Engineer: The target is a polymerase beta nucleotidyltransferase domain-containing protein from Halarsenatibacter silvermanii: MKNVIPRDHQDQVDKAVEILKEAGCDEIYVYGSILDKDKESSDIDLAVKGCPPDKFFKVYSELMFALDYPVDLIDLDRDKDFAEYLMSKGKLLNVS

The starting binder is a nanobody: QVQLVESGGGLVQPGRSLRLSCAASGYISSIYITAWYRQAPGKQRELVASIIDDGDTMYADSVKGRFTISRDNGKNTVYLQMNSLKPEDTAVYYCNVRSRHYWGQGTQVTVSS

This is the structural model for those sequences.
């Protein structure tokens, strides 16, 4: 399957993945309007599994400084109802 | 519902200081990240400083050593101490909780001779 992430966002996603892996997160996903080719998006919505709990908010703040776009980060281990919703809709792209 | 109110902006000469306040009204049970952003006319909003629940702080390179973010224990208020102000610091300053979810109305800071 071809990558649906816009080219000018791909570098930002790659940077986010590096930061999240360094913090110890196991699985990293993109979701939201960035995956919808029919919508404009300037936001980068990310979701993770396996992040050390004491690192989650620190790495979230690091992403806020490192990325050029607004970022939202969801911990799928803590927000299980939202995780189930996203997985059931097939609107998660694994970028790990 | 949460409202954030920024205050403390004004017109100052270069080299002077200002202290901005961000006060939350309403109920906020889980504020883990608070940040200050600024937006100059015709520019994108940029992140200036952040503080997380354990007190750890981060700063944009352009303000390191001049700005200090802090939190008032028990008052649900976050501050931005801005020293050695430059004309480049002129902007509307916004406080934000959890990145995109809760924003204030902004307070204008103008640094001009």

How does it sit?

Analyst: All structures and binding outcomes here are computed predictions, not measurements. Numbering is sequential, not an antibody scheme. The binder covers a helix: in CDR1, Y32 touches target F57, and I33 touches target F57, Y60 and M64. Framework L47 meets target M64 and F65. CDR2 lies along target K58, S61, E62 and F65, while S99 in CDR3 reaches target Y60.

Engineer: Binder Y32 rests on target F57, and A35, also in CDR1, grazes target M64. Does Y32K with A35L leave binding unchanged?

Analyst: No, predicted binding goes up, making this the best design so far. K32 still touches F57 and L35 packs against M64, though binder S99 leaves target Y60. Leucine may fill a hydrophobic gap, but neither mutation is isolated.

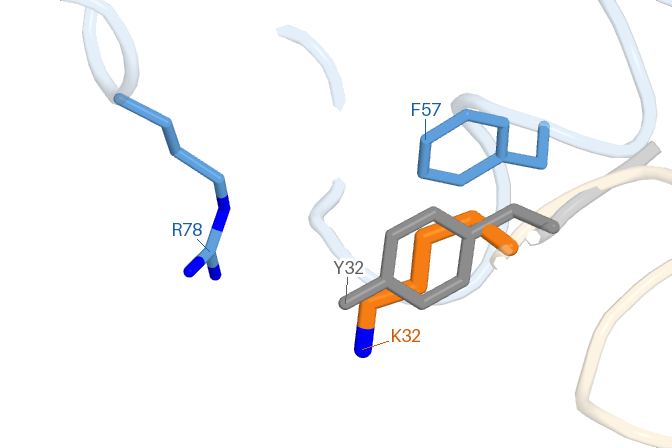
Y32K beside target F57 and R78, with the old side chain gray, the new one orange and target residues blue. Dashes in these pictures mark polar contacts in a single prediction; the text follows the consensus of the predictions, so the two can differ.

Engineer: Binder L35 now meets target M64, while R98 in CDR3 touches target Y60 and hydrogen-bonds to the target's L73 backbone. Rate L35A with R98Y: helps, hurts, or neutral?

Analyst: It hurts predicted binding. A35 only grazes M64, and Y98 only grazes Y60, although binder H101 gains contact with target D72. Either loosened contact could be responsible.

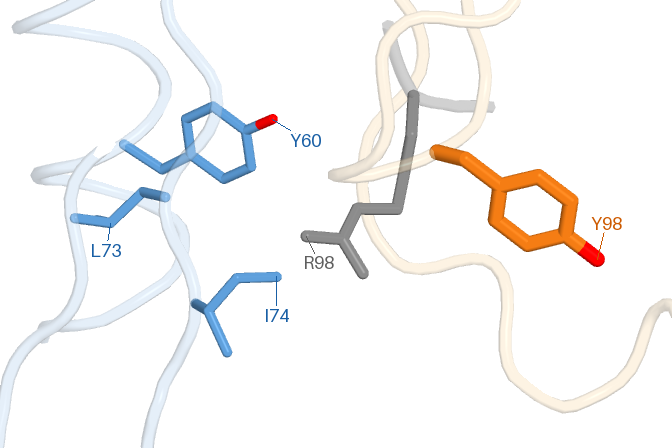
R98Y beside target Y60, L73 and I74.

Engineer: Binder M58 in CDR2 lies across target S61, E62 and F65. True or false: M58H strengthens binding.

Analyst: False; predicted binding gets far weaker, with no reliable pose. Rigid, polar histidine may fit this surface less well than flexible methionine.

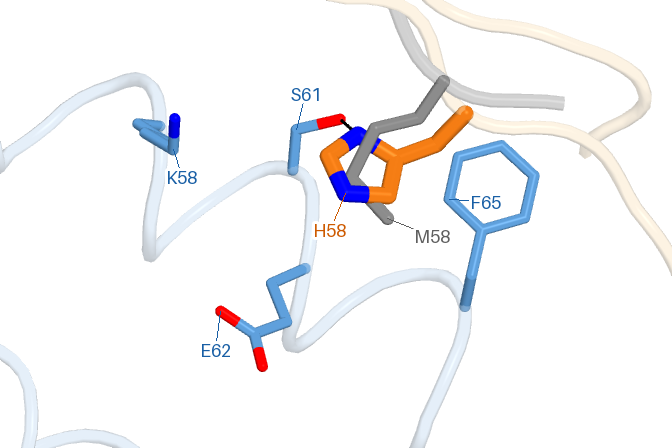
M58H beside target K58, S61, E62 and F65.

Engineer: Binder I33 currently contacts target F57, S61 and M64. Is I33V a downgrade from the best design so far?

Analyst: Yes, a large predicted downgrade, and the binder's placement becomes uncertain. Valine is one carbon smaller and probably underfills this spot.

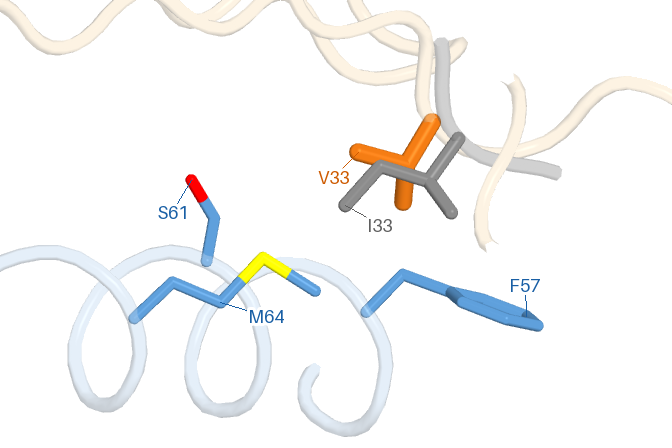
I33V beside target F57, S61 and M64.

Engineer: Binder I52 in CDR2 leans on target F57 and K58. What is the expected affinity change for I52D?

Analyst: A large predicted decrease, without a dependable pose. Despite the nearby lysine, aspartate likely pays for putting charge against an aromatic ring.

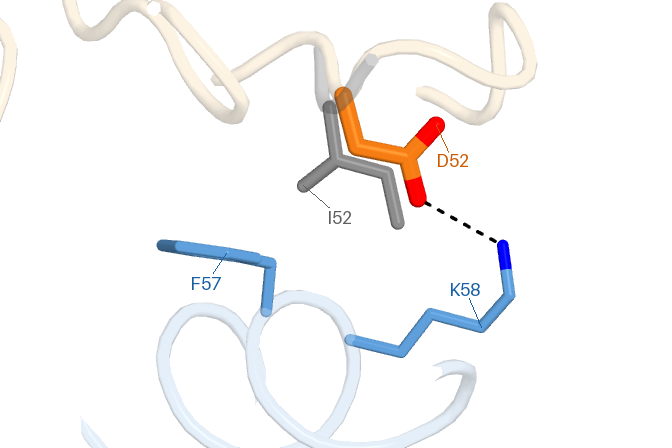
I52D beside target F57 and K58.

Engineer: Binder K32 touches target F57. Does K32I strengthen the binder's hold?

Analyst: No, modelled binding gets far weaker, and no clear arrangement emerges. Branched isoleucine may lack the reach of lysine or tyrosine.

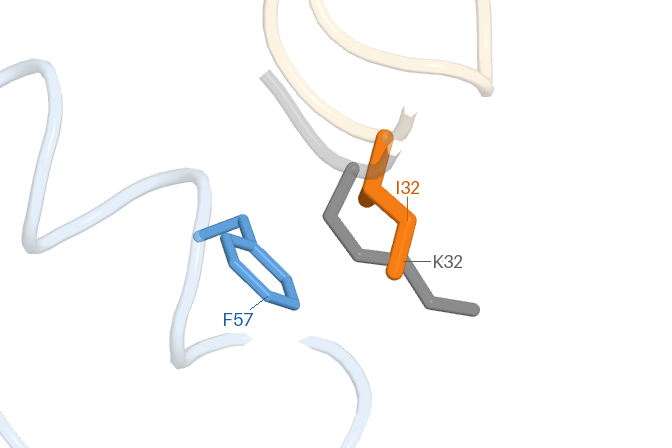
K32I beside target F57.

Engineer: Back to binder I52, against target F57 and K58. Does I52V leave binding unchanged?

Analyst: Yes, about unchanged in the prediction, so I52 stays. V52 keeps F57 but loses K58, and binder R100 gains a salt bridge to target D72. A smaller hydrophobic side chain seems tolerable here.

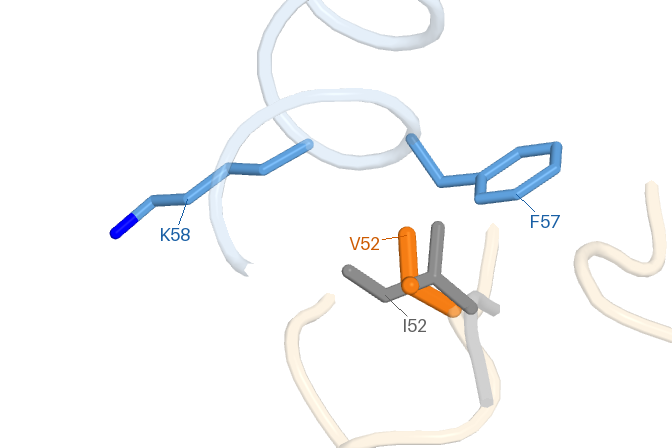
I52V beside target F57 and K58.

Engineer: Binder I33 touches target F57, S61 and M64, while S50 in CDR2 hydrogen-bonds to target S61 and touches F65. Rate I33L with S50E: helps, hurts, or neutral?

Analyst: It hurts predicted binding badly, leaving no trustworthy pose. Glutamate may crowd serine's snug site, but this variant cannot separate the two mutations.

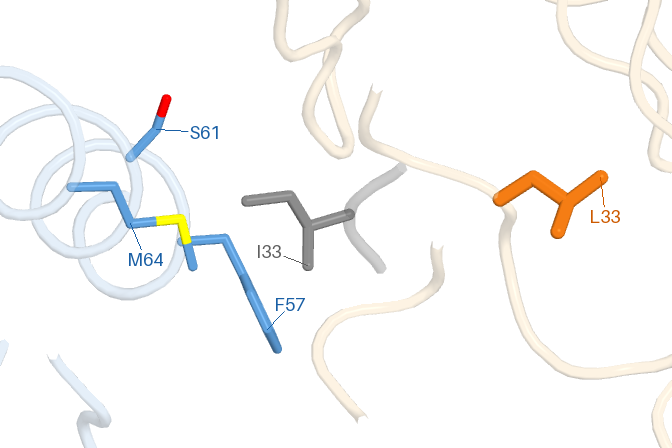
I33L, laid onto the earlier design's pose, beside target F57, S61 and M64.

Engineer: Binder S50 has those same contacts, and S99 now has no steady partner. True or false: S50Y with S99Y strengthens binding.

Analyst: False; computed binding is far weaker, and the binder cannot be placed confidently. Tyrosine may be too bulky at either position.

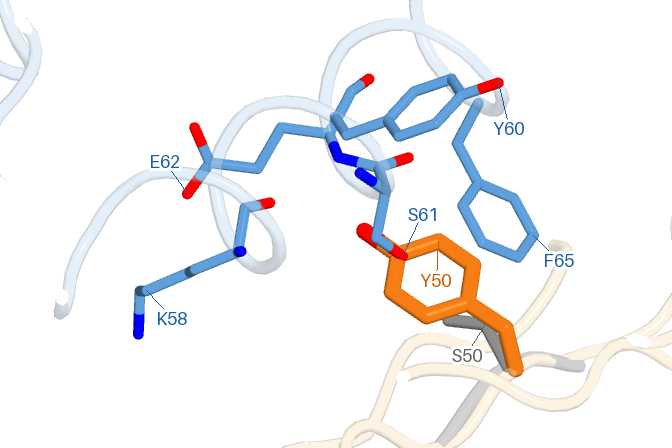
S50Y, laid onto the earlier design's pose, beside target K58, Y60, S61, E62 and F65.

Engineer: Binder R98 holds target Y60 and the L73 backbone. Should R98N be considered a downgrade?

Analyst: No, a predicted upgrade, and it becomes the best design so far. N98 hydrogen-bonds to target Y60 and packs against both Y60 and M64, while binder R100 forms a salt bridge with target D72. The short amide probably lets CDR3 settle against the helix.

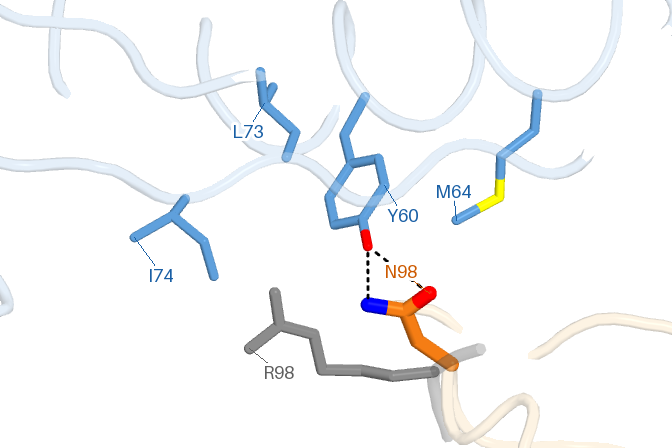
R98N beside target Y60, M64, L73 and I74.

Engineer: In that design, binder I33 touches target F57 and Y60, and S99 still lacks a steady contact. What affinity change is expected for I33L with S99G?

Analyst: A predicted increase, so both carry forward. L33 contacts target F57, S61 and M64, and G99 skims target Y60, M64 and D72. Binder N98 gains target F57, and binder H101 touches and hydrogen-bonds to D72, while binder R100 loses salt bridges to target D43 and D72. Leucine's shape or glycine's flexibility could explain the gain. Leucine being acceptable here also casts suspicion on S50E in the earlier pair.

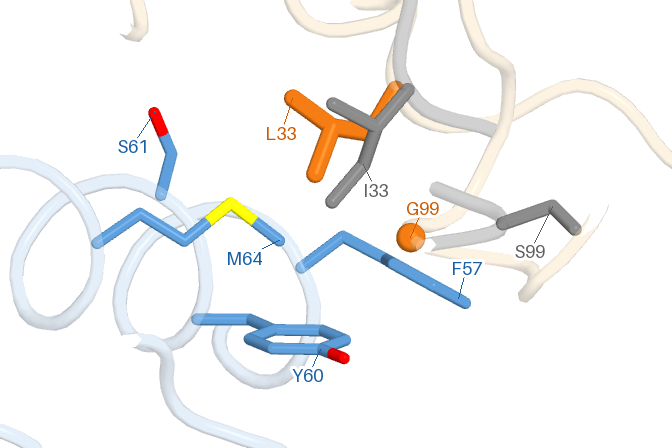
I33L and S99G beside target F57, Y60, S61 and M64.

Engineer: Binder D56 in CDR2 forms a salt bridge with target K58, and G99 skims target Y60, M64 and D72. Does D56M with G99Y strengthen the hold?

Analyst: No, predicted binding gets far weaker. M56 touches K58 without pairing charges, and Y99 rests on Y60. Binder L33 loses target S61, binder N98 loses target F57, and the hydrogen bond from binder H101 disappears. Lost charge, a crowded loop, or both may be responsible.

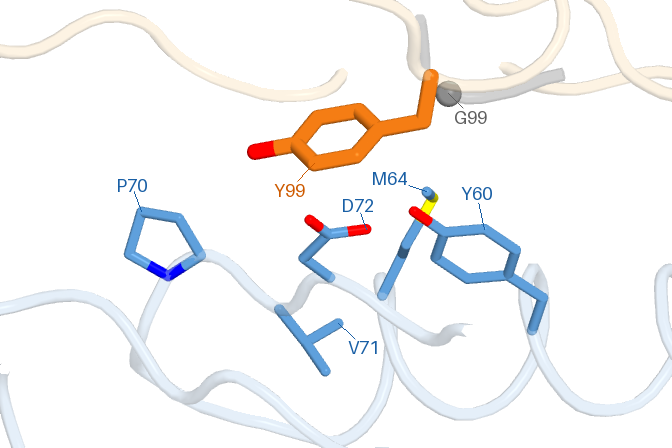
G99Y beside target Y60, M64, P70, V71 and D72.

Engineer: Binder L33 sits among target F57, S61 and M64. Does L33F leave binding unchanged?

Analyst: No, predicted binding drops sharply, with no reliable pose. Since valine also fares poorly, this site seems to need a side chain of leucine's or isoleucine's size.

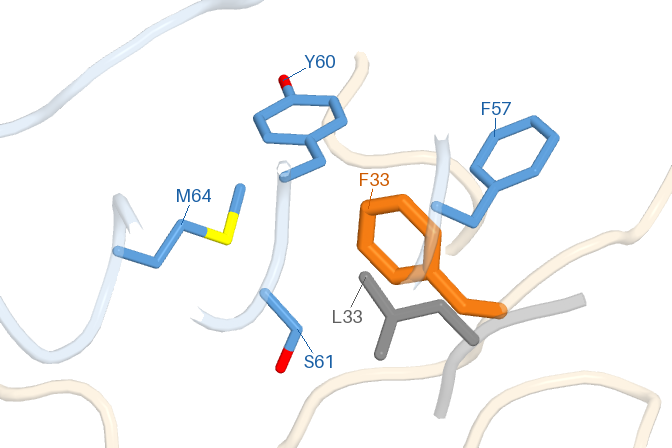
L33F beside target F57, Y60, S61 and M64.

Engineer: Binder S50 hydrogen-bonds to target S61 and touches F65; binder D56 pairs with target K58. Rate S50R with D56H: helps, hurts, or neutral?

Analyst: It hurts greatly in the prediction, and the placement is uncertain. Arginine probably overfills serine's site, and histidine gives up the negative charge facing K58. Either might suffice.

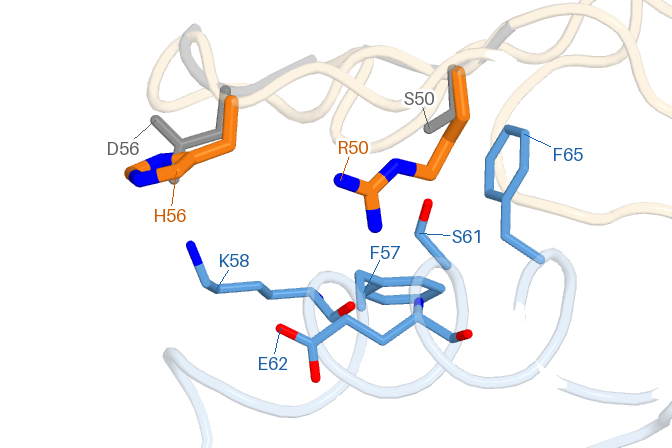
S50R and D56H, laid onto the earlier design's pose, beside target F57, K58, S61, E62 and F65.

Engineer: Binder K32 rests on target F57, and G99 brushes target Y60, M64 and D72. True or false: K32M with G99M strengthens binding.

Analyst: False; modelled binding gets far weaker. M32 keeps F57, and M99 packs against Y60 and M64, but binder L33 loses target S61 and M64, and binder H101 loses its hydrogen bond. Bulk at 99 may displace neighbouring contacts, though K32M could contribute.

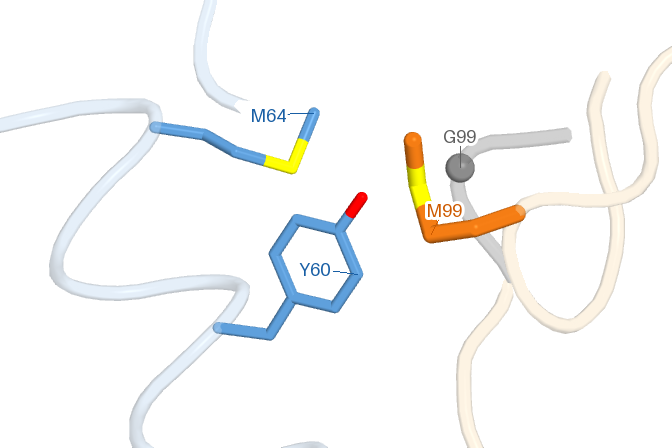
G99M beside target Y60 and M64.

Engineer: Binder I52 touches target K58, and binder M58 covers target S61, E62 and F65. Is I52Y with M58L a downgrade?

Analyst: Yes, a predicted downgrade. Y52 meets target F57 and K58 and hydrogen-bonds to the target's D54 backbone, while L58 keeps methionine's partners. The binder's own D54 gains a salt bridge to K58, and its D56 packs there too. However, binder L33 loses target F57 and M64, which may outweigh those additions.

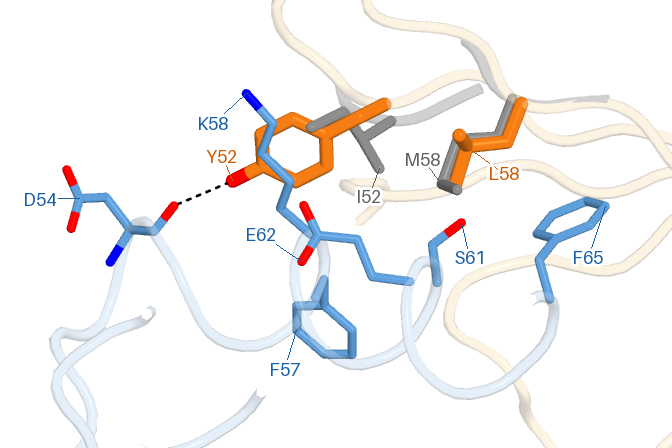
M58L and I52Y beside target D54, F57, K58, S61, E62 and F65.

Engineer: Binder I31 in CDR1 has no steady contact, and L35 presses on target M64. What is the expected affinity change for I31M with L35A?

Analyst: A predicted decrease. M31 finds no steady partner, and A35 hardly reaches M64. Binder L33 trades M64 for target Y60, to which the binder's G99 backbone now hydrogen-bonds, and binder H101 loses its packing against target D72. Both variants containing L35A fare worse, suggesting that covering M64 matters.

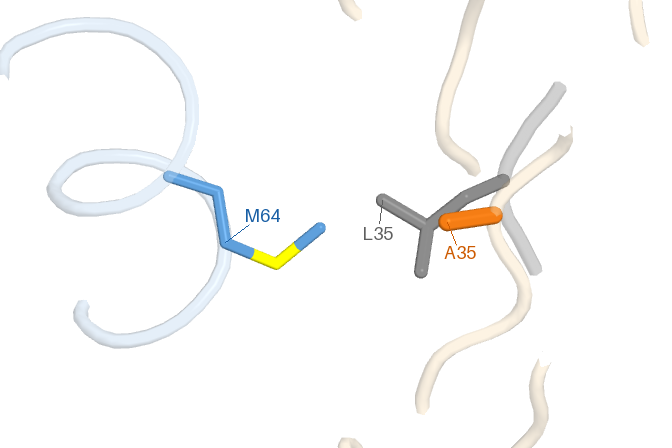
L35A beside target M64.

Engineer: Which design is best overall?

Analyst: The one carrying Y32K, I33L, A35L, R98N and S99G, which has a confidently modelled interface and is predicted to bind far better than the start: QVQLVESGGGLVQPGRSLRLSCAASGYISSIKLTLWYRQAPGKQRELVASIIDDGDTMYADSVKGRFTISRDNGKNTVYLQMNSLKPEDTAVYYCNVNGRHYWGQGTQVTVSS

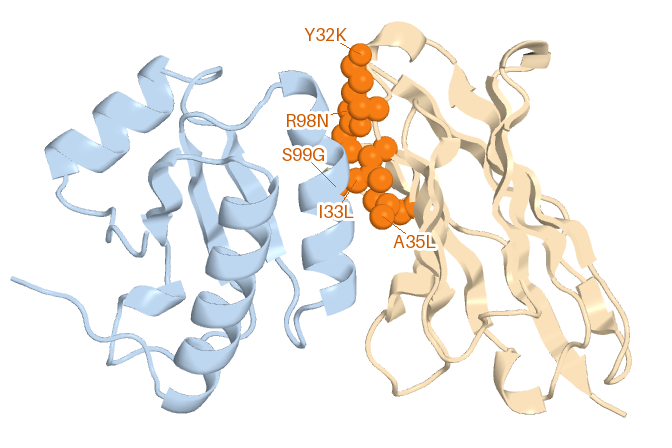
The final complex, with the target pale blue, the binder pale orange and side chains that differ from the start as orange spheres.

Engineer: What does this target want from a binder?

Analyst: The predictions favor closely fitted hydrophobic side chains over target F57, M64 and F65: leucines at binder positions 33, 35 and 47, and methionine at 58. Beside them, they favor lysine at 32 and isoleucine or valine at 52. The preferred polar pairs are binder S50 with target S61, binder D56 with target K58, and binder H101 with target D72, supported by compact N98 and G99 in CDR3.

They disfavor shrinking or enlarging binder residue 33, isoleucine at 32, aspartate at 52 and histidine at 58. On evidence from paired mutations only, they also disfavor bulk at 50 or 99, alanine at 35 and losing the charge at 56. Extra contacts appear to be a poor trade when they pull binder L33 away from its partners on the helix.